User: The target is a DUF1272 domain-containing protein: MLQLRPNCECCNRDLPNESLDARICTFECTFCSDCAESKLNNTCPNCRGELVRRPRRPAAALARNPASTERVFNPAGCTPA

The starting antibody Fv is: VH: DVQLQESGPSLVKPSQTLSLTCSVTGDSVTSNAWSWIRKFPGNRLEYMGYVDYDGETYYNPSLKSRISITRDTSKNQYYLDLNSVTTEDTATYYCANGRLEYWGQGTLVTVSA VL: DIVLTQSPATLSVTPGNSVSLSCRASQSISKRLHWYQQKSHESPRLLIKFVLLLESGIPSRFSGSGSGTDFTLSINSVETEDFGMYFCQQDESTPPTFGGGTKLEIK

The two are predicted to dock like this:
Amino acid sequence: MLQLRPNCECCNRDLPNESLDARICTFECTFCSDCAESKLNNTCPNCRGELVRRPRRPAAALARNPASTERVFNPAGCTPA
Amino acid sequence: DVQLQESGPSLVKPSQTLSLTCSVTGDSVTSNAWSWIRKFPGNRLEYMGYVDYDGETYYNPSLKSRISITRDTSKNQYYLDLNSVTTEDTATYYCANGRLEYWGQGTLVTVSA
Amino acid sequence: DIVLTQSPATLSVTPGNSVSLSCRASQSISKRLHWYQQKSHESPRLLIKFVLLLESGIPSRFSGSGSGTDFTLSINSVETEDFGMYFCQQDESTPPTFGGGTKLEIK
Repeated sequence: MLQLRPNCECCNRDLPNESLDARICTFECTFCSDCAESKLNNTCPNCRGELVRRPRRPAAALARNPASTERVFNPAGCTPA
Repeated sequence: DVQLQESGPSLVKPSQTLSLTCSVTGDSVTSNAWSWIRKFPGNRLEYMGYVDYDGETYYNPSLKSRISITRDTSKNQYYLDLNSVTTEDTATYYCANGRLEYWGQGTLVTVSA
Repeated sequence: DIVLTQSPATLSVTPGNSVSLSCRASQSISKRLHWYQQKSHESPRLLIKFVLLLESGIPSRFSGSGSGTDFTLSINSVETEDFGMYFCQQDESTPPTFGGGTKLEIK
């Protein structure tokens, strides 16, 4: 199931399921739209693949499969690939 | 090509401050985040911390308040200071970029009286 | 801290044979497991990111697999230049941590 990480890896901004600002790569590394655009040029610094809008989980599915609480915060990796 | 080179003393006495320099060529020190890692005798690696492109730092809690990482943009260098060293701080010290993709050659620092 | 346990500590192999190196995490690290090689008197060299992505210039005889807490680095038909230390590393949880290493040596 798609991992819904709670925060931007670059700036630590909260990115709950309802947020429209979450961007992800194929390995589910998660960034806010501001960091993805201004720091990363919409390219994941970890895998060099694209960053795309994260889909929101429907409420019923969220209740059974809640979002992750595991925060990944790594401004050290937050440079263009 | 980006290259990293550690420099500093190879011998430090207990209770002193261990100070190392990482010289960066082929990239600006402000264009990346930069890390320090050490390898103890017996092959144990420990991530020490980083300074990011905004100048903000992260330090491994295992080093408490003994560690400081700074940079000098005019010299294109960043630095490690480790205070109050003991013989347990004897290790090979590496600089690396923030994603740990490329590393310096490493420098052995021995702490002994 | 997340503990990475590598086994075996030493692995002896005749060149031409294949080997597998194990890395186990104390809790799930998703896919954020990376592999490094370190030869005597050299710095660590990144081999594989995210369990399975070979870095540029790494021979295709290297591969990775695993999920959750159990991960494997495989070397198909070991060559003499492959002997040395191998470390796994996680960056799911801060601080990043490394495994204790596996020494790959000639039999």

Where do they meet?

Expert: The heavy chain covers target Pro75 through Thr79 and reaches target Lys39 and Pro45. The light chain surrounds target Phe27 and forms salt bridges with target Arg5 and Glu9. Numbering is sequential along each chain. However plausible, all structures and binding effects here are computed rather than measured. Each candidate is built on and compared with the reference, the best design so far.

User: Light Arg32 pairs with target Glu9 and rests against target Val72. Suppose light p.Arg32Asn were present. Would the Fv become a poorer binder?

Expert: Yes, a far poorer one is predicted, with no reliable bound structure. Asparagine is shorter and neutral, so losing the salt bridge is a likely cause.

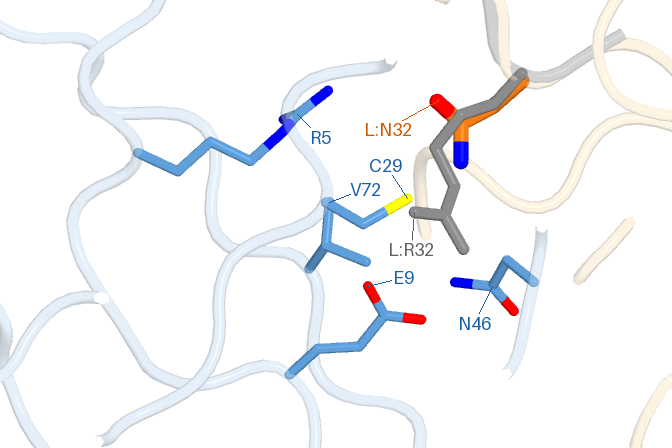
Light p.Arg32Asn is overlaid on the earlier pose near target Glu9 and Val72, with the old side chain gray, the new orange and target residues blue. These views use one predicted model apiece and draw its polar contacts as dashes; the text counts only contacts that most of the models share.

User: I need a binder at least as good as the reference. Heavy Ser31 grazes target Thr79. Does heavy p.Ser31Gln + light p.Arg32Asp, replacing that same arginine, clear the bar?

Expert: No, it is predicted to fall far short, again without a dependable pose. Aspartate could repel target Glu9, though this pairing does not isolate its effect.

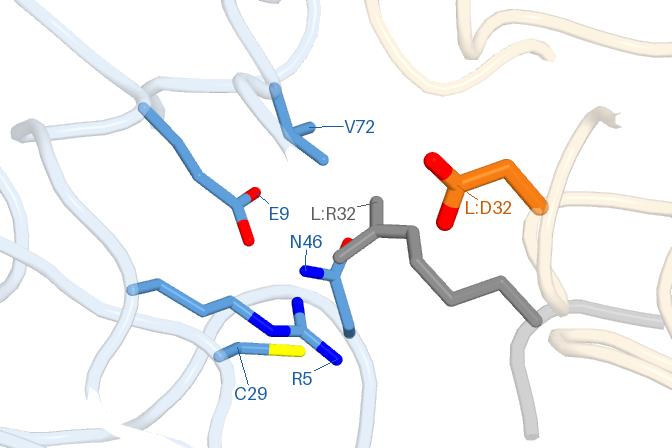
Light p.Arg32Asp is shown near target Arg5, Glu9 and Val72.

User: Heavy Asp52 only brushes target Pro75. Is heavy p.Ser31Gln + heavy p.Asp52His worth synthesizing for tighter binding?

Expert: Probably not; predicted binding looks unchanged. The histidine lies against target Pro75 and hydrogen-bonds to its backbone, while the glutamine stays peripheral. However, heavy Tyr50 leaves that proline and heavy Asp54 loses its salt bridge to target Lys39, so gains and losses may cancel.

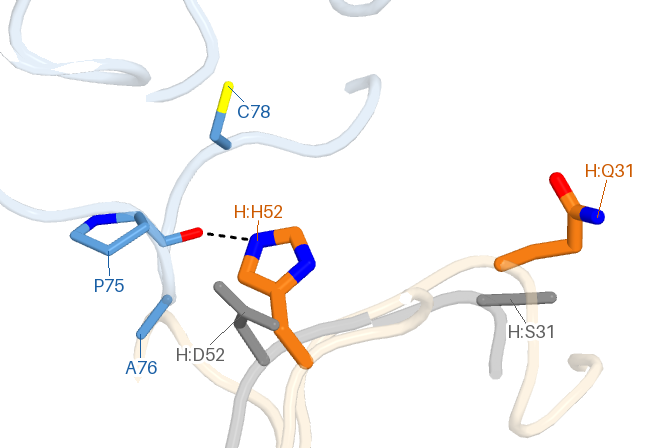
Heavy p.Ser31Gln + heavy p.Asp52His appears with target Pro75, Ala76 and Cys78.

User: Light Leu53 sits against target Phe27. How does light p.Leu53Arg compare with the reference in affinity?

Expert: It falls far short in the prediction, and no convincing complex emerges. A charged group probably suits this hydrophobic contact much less than leucine does.

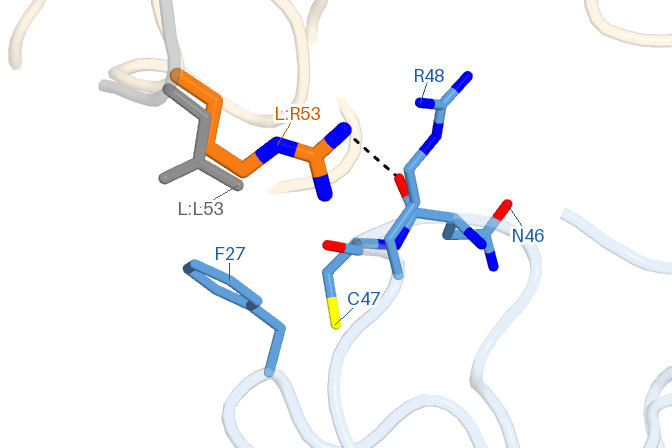
Light p.Leu53Arg is shown with target Phe27, Cys47 and Arg48.

User: Heavy Arg99 hydrogen-bonds to the target backbone at Pro45, Gly77 and Thr79, while light Asp91 skims target Val72. Does heavy p.Arg99Trp + light p.Asp91Thr lose affinity?

Expert: Yes, a large loss is predicted, and the binding geometry is uncertain. A rigid indole probably cannot reproduce arginine's spread of hydrogen bonds, although the threonine may also contribute.

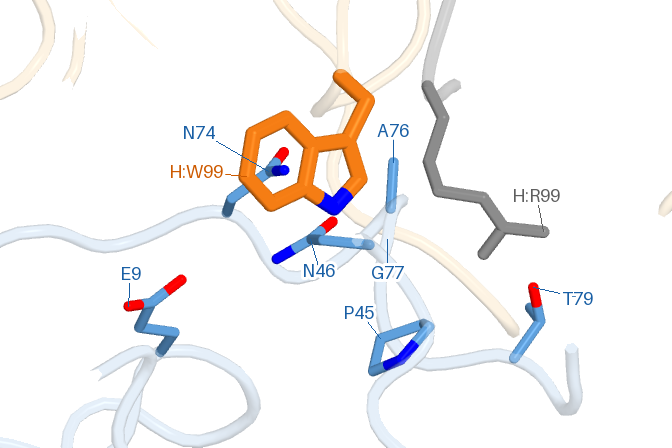
Heavy p.Arg99Trp appears among target Pro45, Gly77 and Thr79.

User: Heavy Gly98 has marginal contact with target Ala76. Does heavy p.Gly98Asp leave the target bound more firmly?

Expert: No, much less firmly, as modelled. The aspartate hydrogen-bonds to target Asn74 and presses on target Ala76, but heavy Tyr50 loses target Pro75, and contacts with target Lys39 thin out. Adding a side chain here may displace neighboring parts of the interface.

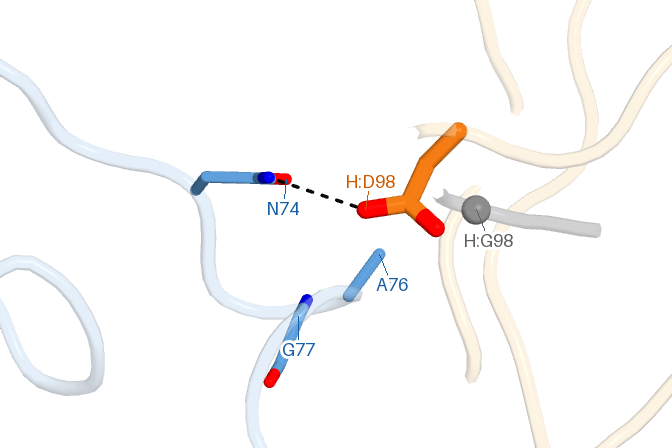
Heavy p.Gly98Asp is shown beside target Asn74, Ala76 and Gly77.

User: Light Leu52 touches target Phe27. With light p.Leu52Ile, would the Fv become a poorer binder?

Expert: No, a better one is predicted, and this becomes the reference. Isoleucine keeps the contact, while heavy Asp54 loses its salt bridge to target Lys39. Branching nearer the backbone may improve the fit, but the contacts alone do not explain the gain.

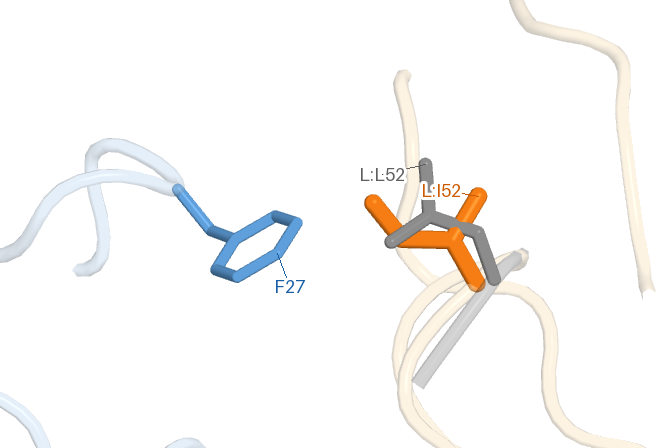
Light p.Leu52Ile appears beside target Phe27.

User: Heavy Gly98 still just grazes target Ala76. Does heavy p.Gly98Leu at least match the new reference?

Expert: No, its predicted binding falls short. Leucine packs against target Ala76, but heavy Tyr50 loses target Pro75 and heavy Tyr53 loses target Lys39. Similar losses with aspartate suggest that this position has little room, whatever the chemistry.

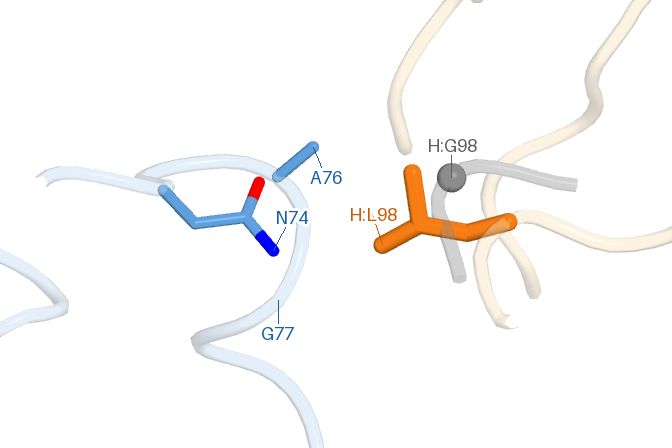
Heavy p.Gly98Leu is shown with target Asn74, Ala76 and Gly77.

User: Heavy Ser31 brushes target Thr79, and light Ile29 has no lasting target contact. Is heavy p.Ser31Gln + light p.Ile29Val worth making for tighter binding?

Expert: Probably not; computed binding is about the same. Glutamine still only brushes target Thr79 and valine makes no stable contact, which probably explains why both are tolerated.

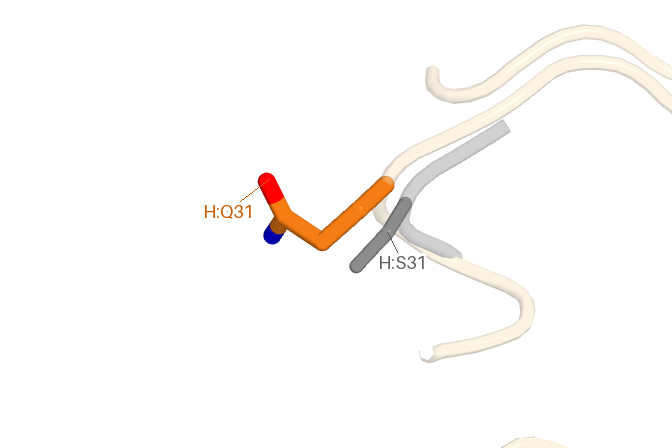
Heavy p.Ser31Gln is shown with no target residue close enough to draw.

User: Heavy Asn32 skims target Thr79. Light Glu92 pairs with target Arg5, near the like-charged target Glu70. How does heavy p.Asn32Gln + light p.Glu92Asp compare in affinity?

Expert: It is predicted to fall short of the reference. Glutamine now rests on target Thr79, and aspartate retains both the salt bridge and the acidic neighbor. These contacts do not explain the decline or single out either edit.

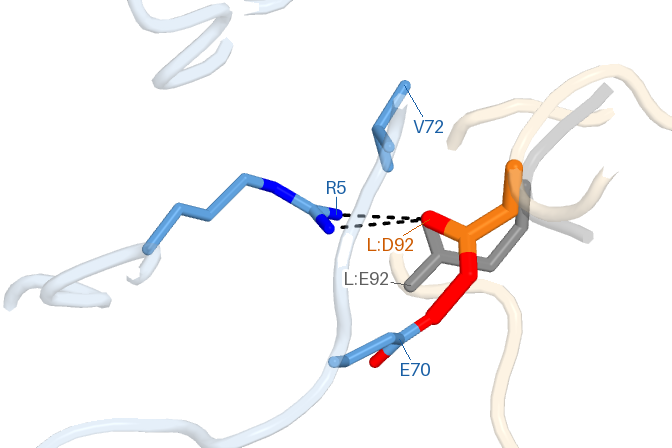
Light p.Glu92Asp appears with target Arg5, Glu70 and Val72.

User: Heavy Arg99 bonds to the target backbone at Pro45, Gly77, Thr79 and Pro80, and light Ile52 touches target Phe27. Does heavy p.Arg99Asn + light p.Ile52Val lose affinity?

Expert: Yes, predicted affinity drops sharply. Of those bonds, asparagine keeps only the one to target Pro45, while valine still meets target Phe27. Asparagine's shorter reach is a plausible cause, though the edits are not separated.

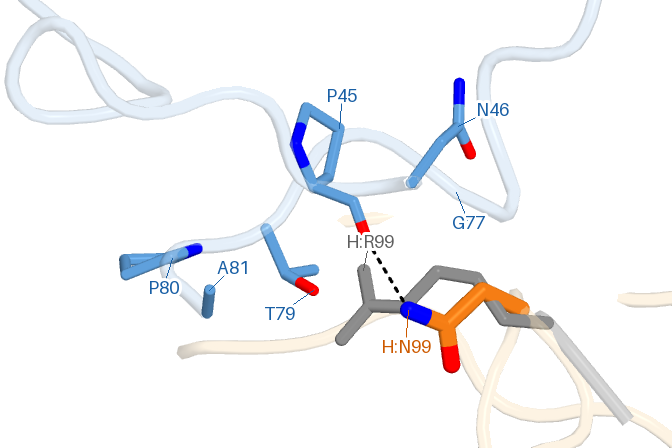
Heavy p.Arg99Asn is shown among target Pro45, Gly77, Thr79 and Pro80.

User: Light Lys49, in the framework, hydrogen-bonds to the backbone of target Asn46. Does light p.Lys49His hold the target more firmly?

Expert: No, about as firmly in the prediction, so lysine stays. Histidine preserves the bond and adds packing against target Asn46, suggesting that hydrogen bonding here does not require a full positive charge.

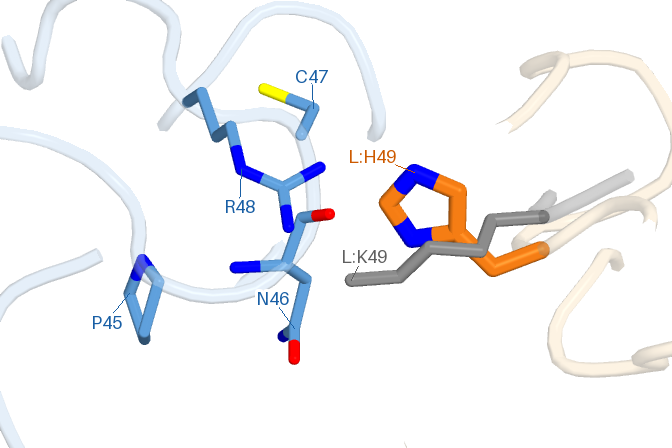
Light p.Lys49His appears near target Pro45, Asn46 and Arg48.

User: Light Phe50 lies against target Phe27, Cys29 and Asn46, while heavy Asn32 grazes target Thr79. Would heavy p.Asn32His + light p.Phe50Asn make a poorer binder?

Expert: Yes, a far poorer one is expected, with no trustworthy pose. Asparagine may be too short to maintain that packing, but the histidine could also be responsible.

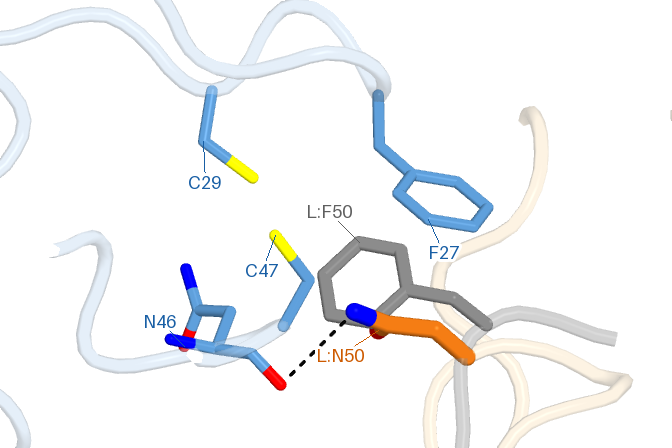
Light p.Phe50Asn is shown with target Phe27, Cys29 and Asn46.

User: Light Ile29 lacks a stable contact, and light Glu92 pairs with target Arg5. Is light p.Ile29Val + light p.Glu92Gln at least as good as the reference?

Expert: No, it is predicted to fall far short. Glutamine loses the salt bridge and only skims target Glu70, Arg71 and Val72, and light Phe50 leaves target Phe27. Valine remains out of contact and is tolerated in an earlier pairing, so the lost charge is the likelier cause.

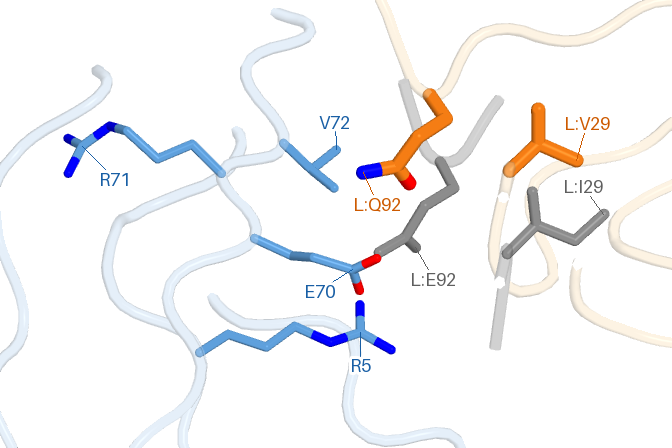
Light p.Ile29Val + light p.Glu92Gln appears with target Arg5, Glu70, Arg71 and Val72.

User: Heavy Tyr53 hydrogen-bonds to target Lys39 and packs against it, target Cys78 and target Thr79. Light Lys31 hardly reaches target Phe27. Is heavy p.Tyr53Asp + light p.Lys31Trp worth synthesizing?

Expert: Yes, likely worth it: predicted binding improves, and both edits enter the reference. Heavy Asp53 still touches target Thr79 and, together with heavy Asp54, forms salt bridges to target Lys39. The tryptophan settles against target Phe27. Charge pairing, aromatic packing or both may outweigh a lost bond between heavy Arg99 and target Pro45.

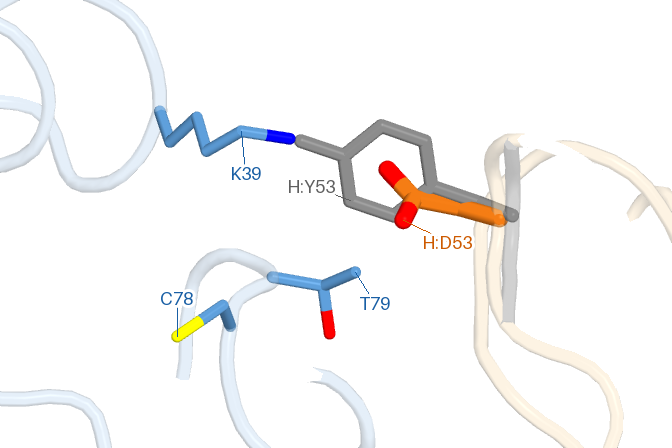
Heavy p.Tyr53Asp is shown beside target Lys39, Cys78 and Thr79.

User: With heavy Asp53 paired to target Lys39 and light Ile52 against target Phe27, does heavy p.Asp53Lys + light p.Ile52Arg bind more firmly?

Expert: No, far less firmly, as computed. The lysine touches target Thr79, but the salt bridges to target Lys39 disappear, and the arginine finds no steady partner. Charge repulsion and lost hydrophobic packing are both plausible causes.

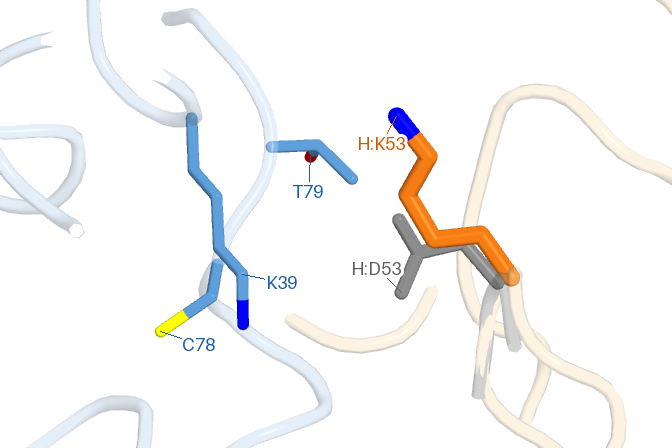
Heavy p.Asp53Lys appears with target Lys39, Cys78 and Thr79.

User: Heavy Ser31 grazes target Thr79, and light Phe50 contacts target Phe27, Cys29 and Asn46. Suppose heavy p.Ser31Gly + light p.Phe50Gln were present. Would binding be poorer?

Expert: No, it is predicted to be better, and both edits carry forward. Glycine stays peripheral, while glutamine keeps target Phe27 and Asn46 but gives up target Cys29. Light Glu92 replaces light Arg32 against target Val72. Glutamine may suit this partly polar patch while reaching farther than asparagine, or glycine may relax its loop; neither effect is isolated.

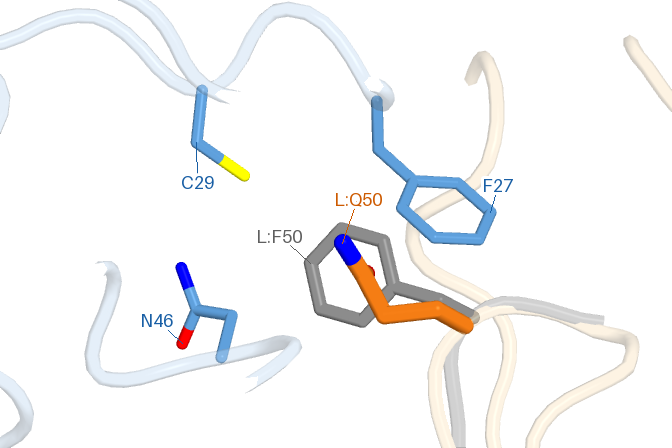
Light p.Phe50Gln is shown near target Phe27, Cys29 and Asn46.

User: Heavy Asn32 has slight contact with target Thr79, and heavy Tyr50 covers target Pro75 and Ala76. Does heavy p.Asn32Ser + heavy p.Tyr50Leu at least equal this reference?

Expert: No, predicted binding falls far short. Serine remains marginal, and leucine keeps only target Ala76. Heavy Tyr58 now meets target Pro75, while heavy Asp52 leaves it. Aromatic rings pack well against proline, so removing heavy Tyr50 may be costly, although the serine could share the blame.

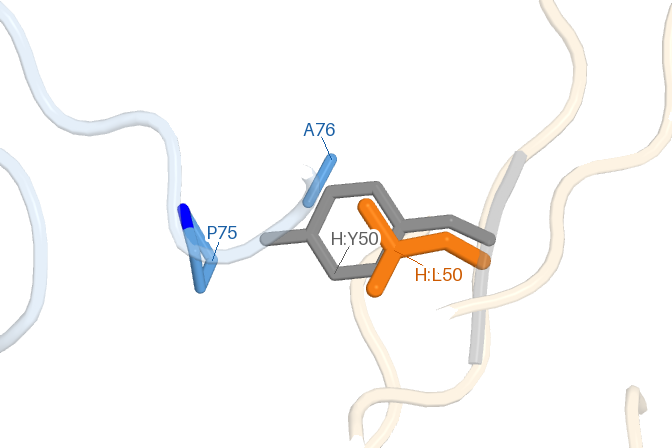
Heavy p.Tyr50Leu appears beside target Pro75 and Ala76.

User: Which design is best overall?

Expert: It carries heavy p.Ser31Gly + heavy p.Tyr53Asp + light p.Lys31Trp + light p.Phe50Gln + light p.Leu52Ile. It is predicted to bind far better than the starting Fv, with a confidently modelled interface.

Its sequence is: VH: DVQLQESGPSLVKPSQTLSLTCSVTGDSVTGNAWSWIRKFPGNRLEYMGYVDDDGETYYNPSLKSRISITRDTSKNQYYLDLNSVTTEDTATYYCANGRLEYWGQGTLVTVSA VL: DIVLTQSPATLSVTPGNSVSLSCRASQSISWRLHWYQQKSHESPRLLIKQVILLESGIPSRFSGSGSGTDFTLSINSVETEDFGMYFCQQDESTPPTFGGGTKLEIK

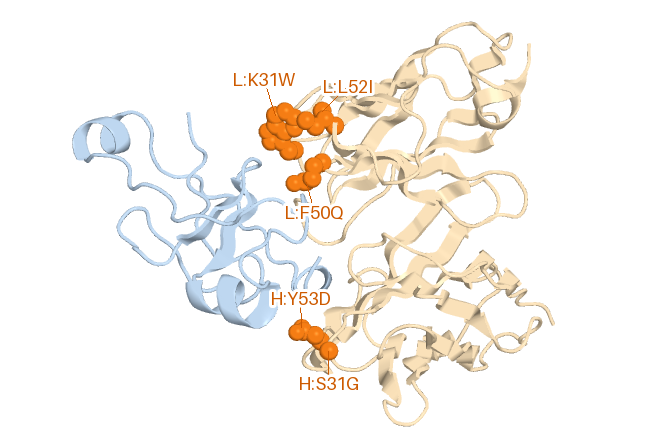
The final complex shows the target in pale blue and the binder in pale orange, with side chains that differ from the start as orange spheres.

User: What does this target want from a binder?

Expert: The predictions favor complementary charges: light Arg32 facing target Glu9, light Glu92 facing target Arg5, and heavy Asp53 and Asp54 facing target Lys39. They also favor heavy Arg99, long enough to hydrogen-bond along the target backbone at Gly77, Thr79 and Pro80.

Around target Phe27, they favor hydrophobic light Trp31, Ile52 and Leu53, alongside polar light Gln50. Target Pro75 and Ala76 suit aromatic heavy Tyr50, with tiny heavy Gly98 nearby. Lysine or histidine at light position 49 can bond to the backbone of target Asn46. Several of these preferences rest on paired edits and are correspondingly less certain.

The predictions argue against neutralizing or reversing those salt-bridging charges, placing arginine beside target Phe27, shortening heavy Arg99 or enlarging heavy Gly98. An added local contact may not pay if it disturbs others.